# Mutations at the interface of a nanobody and a bacterial winged helix-turn-helix protein

Target, a bacterial winged helix-turn-helix domain-containing protein: MYLDYNNRIAFHKNRKINLTVKEFDILFFLASYPGQVFTHRQIYETVWGKEYFCDEGNVTAHIGHIRKKIELDPRNPVFIQTVRGIGYKFAKK

Starting binder, a nanobody (VHH): QVQLQESGGGLVQPGGSLRLSCAASGRTISNYDVSWFRQAPGKEREFVAVARWGGGRSFYADSVQGRFTVSRDDAKNTVYLQMNSLKPEDTAVYYCAIIKRRIREGNTAYWGQGTQVTVSA

Here is the predicted structure of the unmutated complex.
Amino acid sequence: MYLDYNNRIAFHKNRKINLTVKEFDILFFLASYPGQVFTHRQIYETVWGKEYFCDEGNVTAHIGHIRKKIELDPRNPVFIQTVRGIGYKFAKK
Amino acid sequence: QVQLQESGGGLVQPGGSLRLSCAASGRTISNYDVSWFRQAPGKEREFVAVARWGGGRSFYADSVQGRFTVSRDDAKNTVYLQMNSLKPEDTAVYYCAIIKRRIREGNTAYWGQGTQVTVSA
């Protein structure tokens, strides 16, 4: 997978992936730190630039949308992995 | 050519403090996240802390939260890691990393050579 922050470009298997502004920012953030688990709060505050207070479903919904675009099977993700009860991580390798 | 030089490592007793420095050259860090990672013998390299560019909120691994503080001085092109209340579990080689703006399958950062931190009685 190839990500270019400055040009906001994402490719997987030589196919351009069309991401919204927030979807790209989440994917780029997670992919920058493979294997590191981030909580909903950490993802929200990093990407929205605001203090997290009442938006628990927003991060989850965006992750779902990203998975539909990058995962072969969004129900069995290999790139963005859920760590139950904690948050999300980008897979190593 | 980007180069990162870590310094400030050494031998310290439990409960002690150290301040690590990461001096960057060949590229200004003002528009880049700069992170600290560490690798203990026989373990994988793990994230420690990140100094976010543009006034972004720093964040830390759970194991160091409240004990370590990351900071940056963009004018000196340098990032610091203040390590307080050190524990034997903090013993590792500490690396700084400039997080790339282009990610190609697992190639996420420019890495320094590391500085050894040893915490023992």
């Amino acid at each position: 997978m190839y990500l270019d922050y400055n040009n906001r470009i994402a490719f997987h298997k030589n196919r351009k992936i069309n991401l919204t502004v927030k979807e790209f920012d989440i994917l780029f953030f997670l992919a920058s730190y493979p294997g590191q688990v981030f909580t909903h709060r950490q993802i929200y505050e990093t990407v929205w630039g605001k203090e997290y207070f009442c938006d628990e479903g927003n991060v989850t919904a965006h992750i779902g949308h990203i998975r539909k675009k990058i995962e072969l099977d969004p129900r069995n993700p290999v790139f963005i992995q859920t760590v139950r009860g904690i948050g999300y991580k980008f897979a190593k390798k | 050519q980007v180069q990162l030089q870590e310094s400030g490592g050494g031998l310290v007793q439990p409960g002690g403090s150290l301040r690590l420095s990461c001096a960057a050259s060949g590229r200004t860090i003002s528009n880049y996240d700069v992170s600290w990672f560490r690798q203990a013998p026989g373990k994988e390299r793990e994230f420690v802390a990140v100094a976010r560019w543009g006034g972004g909120r720093s964040f830390y691994a759970d194991s160091v939260q409240g004990r370590f503080t990351v900071s940056r001085d963009d004018a000196k092109n340098t990032v610091y890691l203040q390590m307080n209340s050190l524990k034997p579990e903090d013993t590792a080689v500490y690396y700084c990393a400039i997080i790339k703006r282009r990610i190609r399958e697992g190639n996420t950062a420019y890495w320094g050579q590391g500085t050894q931190v040893t915490v023992s009685a």

The starting binder covers a target site that includes a strand (Tyr2 to Asp4), a largely hydrophobic helical face (Phe28, Phe29, Ala31, Ser32) and the following loop (Tyr33, Pro34, Gln36, Phe38). Its CDR3 loop runs along the strand, pairing with the backbone of target Met1, Leu3 and Tyr5. Numbering is sequential along each chain and follows no antibody scheme.

All structures and binding outcomes here are computed, not measured. Each design is built on the running best, initially the starting binder.

## R104G

With R104G introduced, the binder's predicted affinity for the target falls. In CDR3, Arg104 lies against target Tyr2, whereas glycine only grazes it and Met1. Binder Glu105 also loses its backbone pairing with target Met1. Removing the side chain probably costs packing and loosens the loop. Arg104 stays.

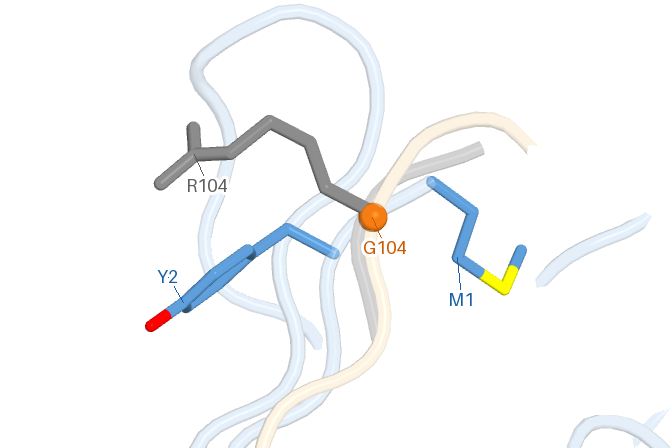
R104G beside target Met1 and Tyr2, with the old side chain gray, the new residue orange and target residues blue. Dashes in these pictures mark polar contacts in a single prediction; only those that persist from model to model count as bonds in the text.

## I103L/N107E

Predicted affinity following I103L/N107E increases relative to the running best. In CDR3, Leu103 keeps isoleucine's backbone hydrogen bond to target Leu3 and its place among Leu3, Phe28, Ala31 and Ser32. Binder Asn107 has no lasting contact, and Glu107 only brushes target Ala31.

The pose shifts: framework Phe37 gains target Tyr33, Gln36 and Phe38, while framework Phe47 leaves Tyr33 and Gln36, and binder Glu44 loses its salt bridge to target Lys92. The new seating may explain the gain, though neither mutation can be credited alone. Both are carried forward.

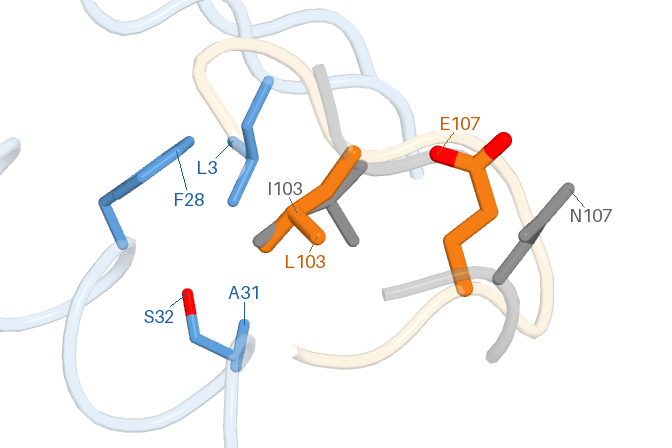
I103L/N107E with target Leu3, Phe28, Ala31 and Ser32.

## R57F/R102K

With R57F/R102K, modelled binding stays about where it was. In CDR2, Arg57 only skims target Gly49, Lys50 and Glu51, while Phe57 rests against these and Glu45. In CDR3, Lys102 preserves arginine's salt bridge to target Asp4 and adds contact with Tyr2, suggesting that either positive side chain can serve. The extra packing brings no evident benefit, and neither mutation is kept.

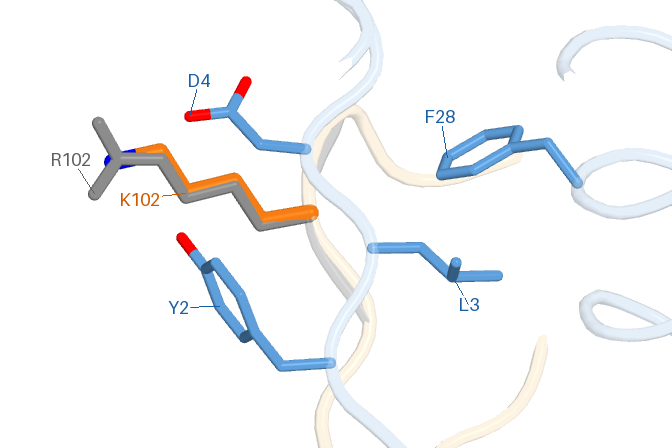
R102K with target Tyr2, Leu3, Asp4 and Phe28.

## A109M

In the modelled complex, the A109M variant binds far less favorably than the running best. CDR3 Ala109 sits against target Tyr33 and pairs with the backbone of Ser32. Methionine keeps only the Tyr33 contact. Binder Phe37 also leaves target Gln36 and Phe38, and binder Arg45 loses a hydrogen bond to Gln36, although some starting contacts return. The longer side chain probably prevents a close backbone approach, and alanine is retained.

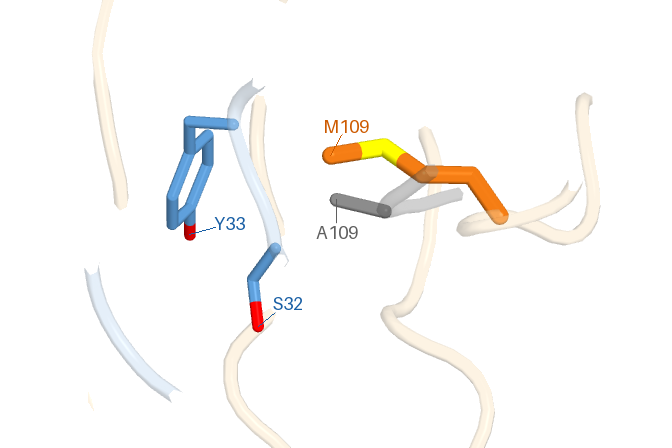
A109M with target Ser32 and Tyr33.

## S35R

S35R appears beneficial to predicted binding. In the running best, CDR1 Ser35 scarcely reaches target Tyr33, whereas arginine lies against both Phe29 and Tyr33. No salt bridge appears, so the benefit plausibly comes from a long, flexible side chain filling space beside the aromatic rings. This design becomes the running best.

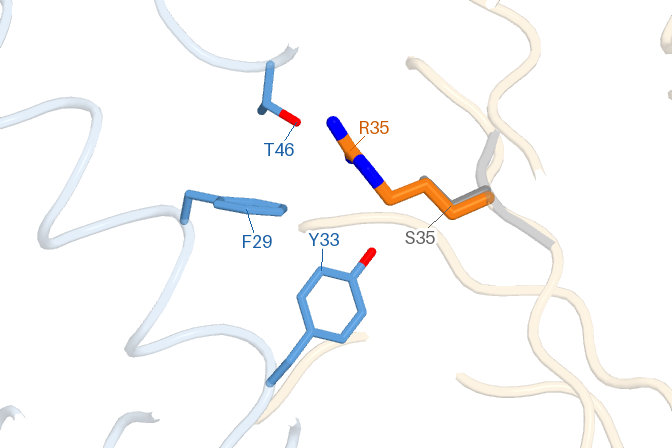
S35R with target Phe29, Tyr33 and Thr46.

## R57K/A97G

The R57K/A97G mutations compromise predicted affinity. Binder Arg57 now forms a salt bridge with target Glu45 and touches Glu51, and lysine keeps only the latter contact. Binder Arg52 loses hydrogen bonds to the backbone of target Glu45 and Thr46, while binder Phe59 gains target Lys50. At the base of CDR3, Ala97 and Gly97 both just graze target Tyr33. Weaker CDR2 contacts or a more flexible loop base could be responsible. The pair is discarded.

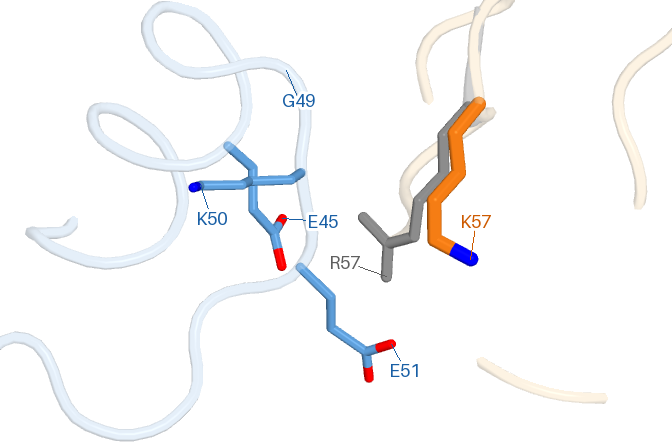
R57K with target Glu45, Gly49, Lys50 and Glu51.

## R104Y

With R104Y introduced, computed affinity holds roughly steady. Tyrosine covers target Tyr2 as binder Arg104 does. Given the loss with glycine, this position seems to need a substantial side chain more than a positive charge. The running best is unchanged.

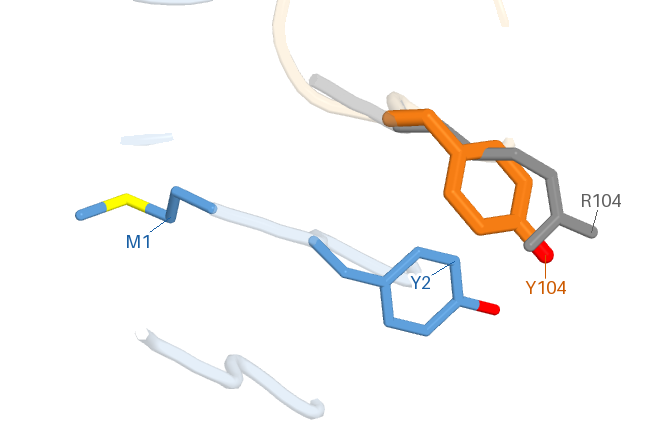
R104Y with target Met1 and Tyr2.

## R57I/A97M

Predicted affinity following R57I/A97M decreases sharply relative to the running best. The variant cannot be placed reliably on the target, so its contacts are unknown. Isoleucine cannot reproduce the salt bridge from binder Arg57 to target Glu45, and methionine may crowd the space around binder Ala97, near target Tyr33. These effects cannot be separated, and neither mutation is kept.

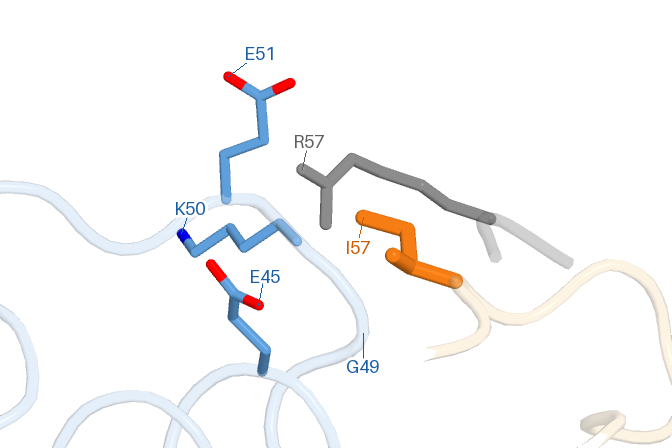
R57I with target Glu45, Gly49, Lys50 and Glu51.

## F59W/I99V

With F59W/I99V, modelled binding goes down. CDR2 Phe59 contacts target Glu45 and Thr46. Tryptophan trades Thr46 for Gly49, Lys50 and Glu51, and binder Arg57 loses its salt bridge to Glu45. CDR3 Ile99 nestles among target Phe28, Phe29, Ser32 and Tyr33, but the shorter valine misses Phe29. Either change could explain the decline, and both are dropped.

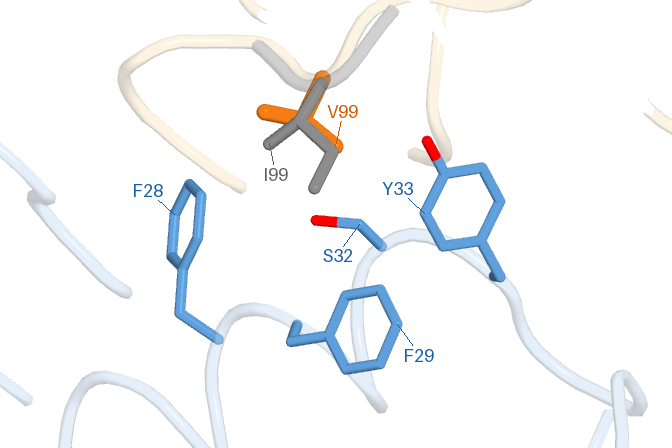
I99V with target Phe28, Phe29, Ser32 and Tyr33.

## R101N/L103T

The R101N/L103T variant is predicted to bind far less favorably than the running best, and no dependable arrangement of the complex emerges. Before mutation, binder Arg101 and Leu103 pair with the backbone of target Tyr5 and Leu3, respectively. Small, polar threonine is probably a poor match for the hydrophobic patch that leucine fills, and asparagine may favor the extended backbone less. The design is set aside.

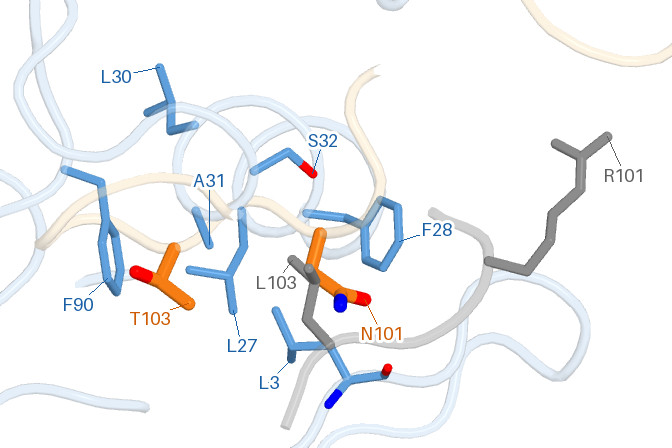
R101N/L103T laid onto the earlier design's pose, with target residues including Leu3, Phe28, Ala31 and Ser32.

## R35F/A97L

R35F/A97L appears highly detrimental to predicted binding. The binder's placement is too uncertain to assign new contacts. A rigid ring may not fit where flexible binder Arg35 meets target Phe29 and Tyr33. Alternatively, leucine may be too bulky at binder position 97, echoing the design containing A97M. Neither mutation is retained.

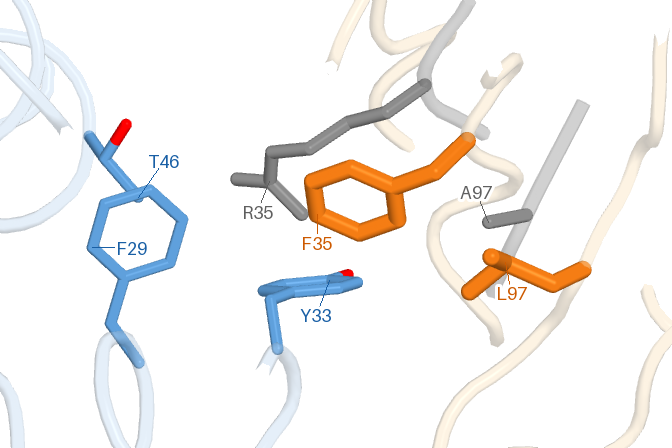
R35F/A97L with target Phe29, Tyr33 and Thr46.

## I99L/T108V

The I99L/T108V mutations lower computed affinity. Binder Leu99 keeps target Phe28 and Tyr33 but loses isoleucine's contacts with Phe29 and Ser32. Further along CDR3, Val108 rests on target Pro34 as threonine does. Binder Arg52 also loses its hydrogen bond to target Thr46. Altered branching at position 99 is a plausible cause, though the missing threonine hydroxyl may also matter. The running best stands.

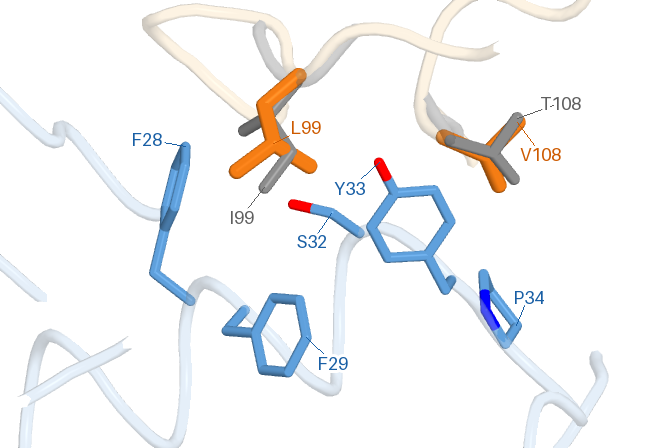
I99L/T108V with target Phe28, Phe29, Ser32, Tyr33 and Pro34.

## R52P/R102D

With R52P/R102D introduced, predicted affinity falls steeply. CDR2 Arg52 donates hydrogen bonds to the backbone of target Glu45 and Thr46, while proline makes no stable contact. Binder Asp102 gives up arginine's packing against target Tyr2 and Asp4, along with the salt bridge, and places a negative charge near Asp4. Both changes probably contribute, and both are discarded.

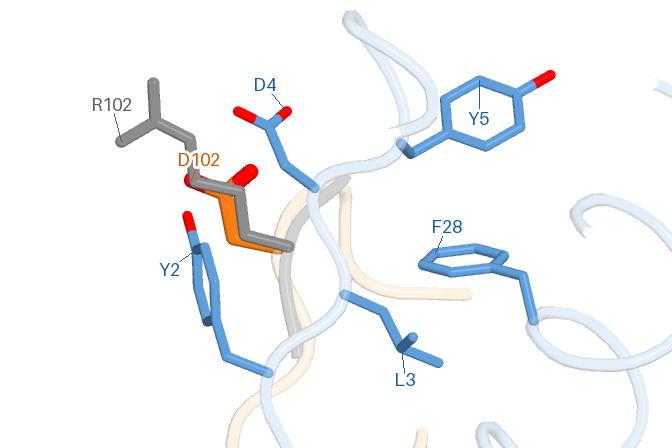
R102D with target Tyr2, Leu3, Asp4, Tyr5 and Phe28.

## R35M/E105F

Modelled affinity following R35M/E105F increases over the running best. Binder Met35 keeps target Phe29 and Tyr33 and adds Phe38, placing a flexible, nonpolar chain among aromatic rings. In CDR3, Glu105 hardly meets target Met1, whereas Phe105 pairs with its backbone and settles against target Phe79, Phe90, Ala91, Lys92 and Lys93.

Elsewhere, binder Ile99 and Arg101 gain packing with target Tyr5, and binder Thr108 bonds to the backbone of target Ser32. Ile99 leaves Ser32, and binder Arg57 loses its salt bridge to target Glu45 and its packing on Glu51. Greater hydrophobic burial likely outweighs these losses, though each mutation's share is unknown. Both are carried forward.

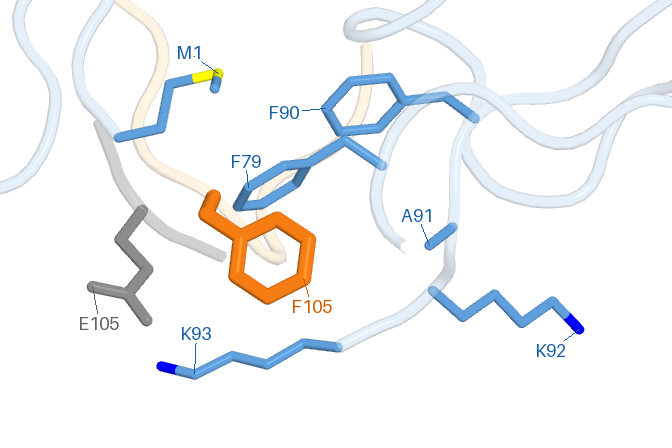
E105F with target Met1, Phe79, Phe90, Ala91, Lys92 and Lys93.

## R52T/K100I

With R52T/K100I, predicted binding goes down markedly. Binder Arg52 now bonds to the backbone of target Gly49, and threonine makes no persistent contact. CDR3 position 100 only brushes target Phe28 as either lysine or isoleucine. Binder Ile99 trades target Tyr5 for Ser32 and Tyr33, while binder Arg102 and Phe105 lose target Tyr2 and Lys92, respectively. This second large loss without Arg52 suggests that its reach matters, but neither design isolates it. The pair is dropped.

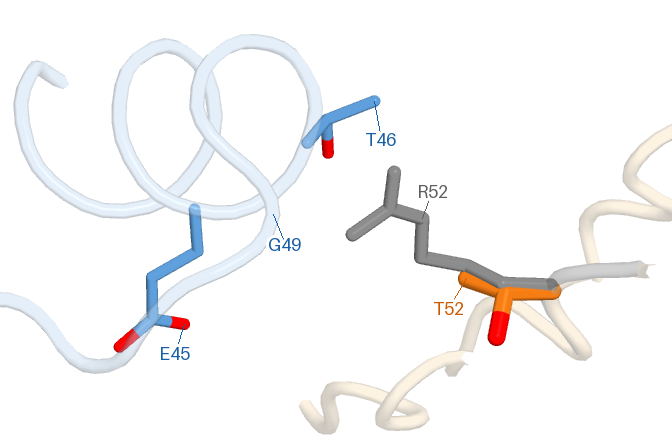
R52T with target Glu45, Thr46 and Gly49.

## R57K/R104F

In the modelled complex, the R57K/R104F variant binds about as favorably as the running best. Binder Lys57 gives up the salt bridge that arginine now makes with target Glu51, suggesting that this bridge is dispensable. Binder Phe104 maintains the contact with target Tyr2, while binder Phe105 loses target Lys92. Neither mutation is adopted.

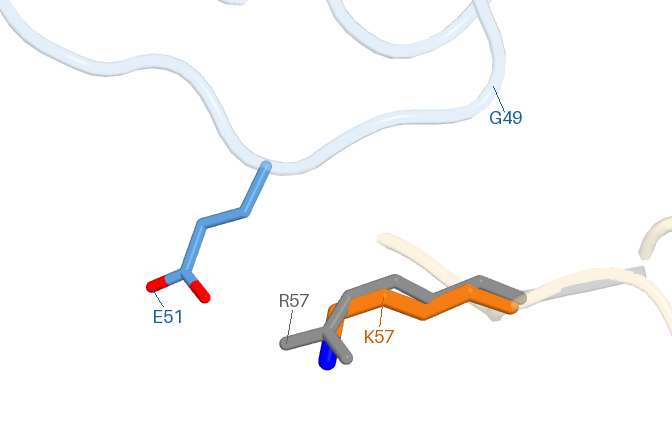
R57K with target Gly49 and Glu51.

## S35M/I103L/E105F/N107E

The overall best design carries S35M/I103L/E105F/N107E. It is predicted to bind far better than the starting binder, and its interface is modelled with confidence.

Final sequence: QVQLQESGGGLVQPGGSLRLSCAASGRTISNYDVMWFRQAPGKEREFVAVARWGGGRSFYADSVQGRFTVSRDDAKNTVYLQMNSLKPEDTAVYYCAIIKRRLRFGETAYWGQGTQVTVSA

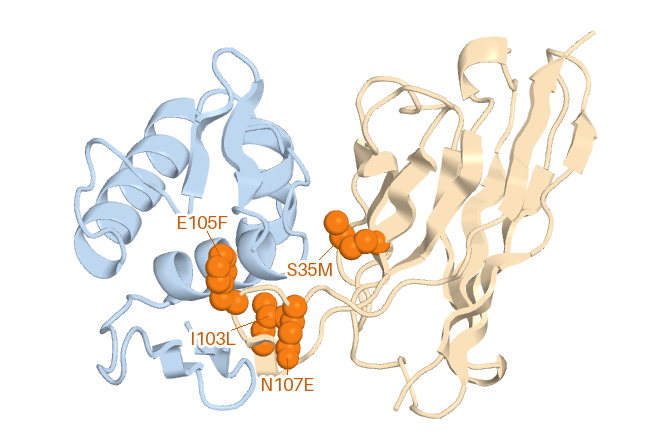
The final complex, with the target pale blue, the binder pale orange and the side chains that differ from the start as orange spheres.

## What the target wants from a binder

The predictions favor a CDR3 that pairs with the backbone of target Tyr5, Leu3 and Met1 through binder positions 101, 103 and 105. Hydrophobic side chains accompany this pairing: leucine at 103 between the target's strand and helix, phenylalanine at 105 by target Phe79 and Phe90, and isoleucine at 99 on target Phe28. Binder position 102 appears to suit a positive residue, and 104 accepts arginine or an aromatic ring over target Tyr2.

Around target Tyr33, the favored binder has a long, flexible side chain at 35, framework Phe37 and a small Ala109. In CDR2 it keeps Arg52 to reach the target backbone, while position 57 seems more tolerant.

The predictions argue directly against glycine at binder position 104 and methionine at 109. On the weaker evidence of paired mutations, they also discourage replacing Arg52, Ala97 or Ile99, placing an acid at 102, or putting a small polar residue at 103.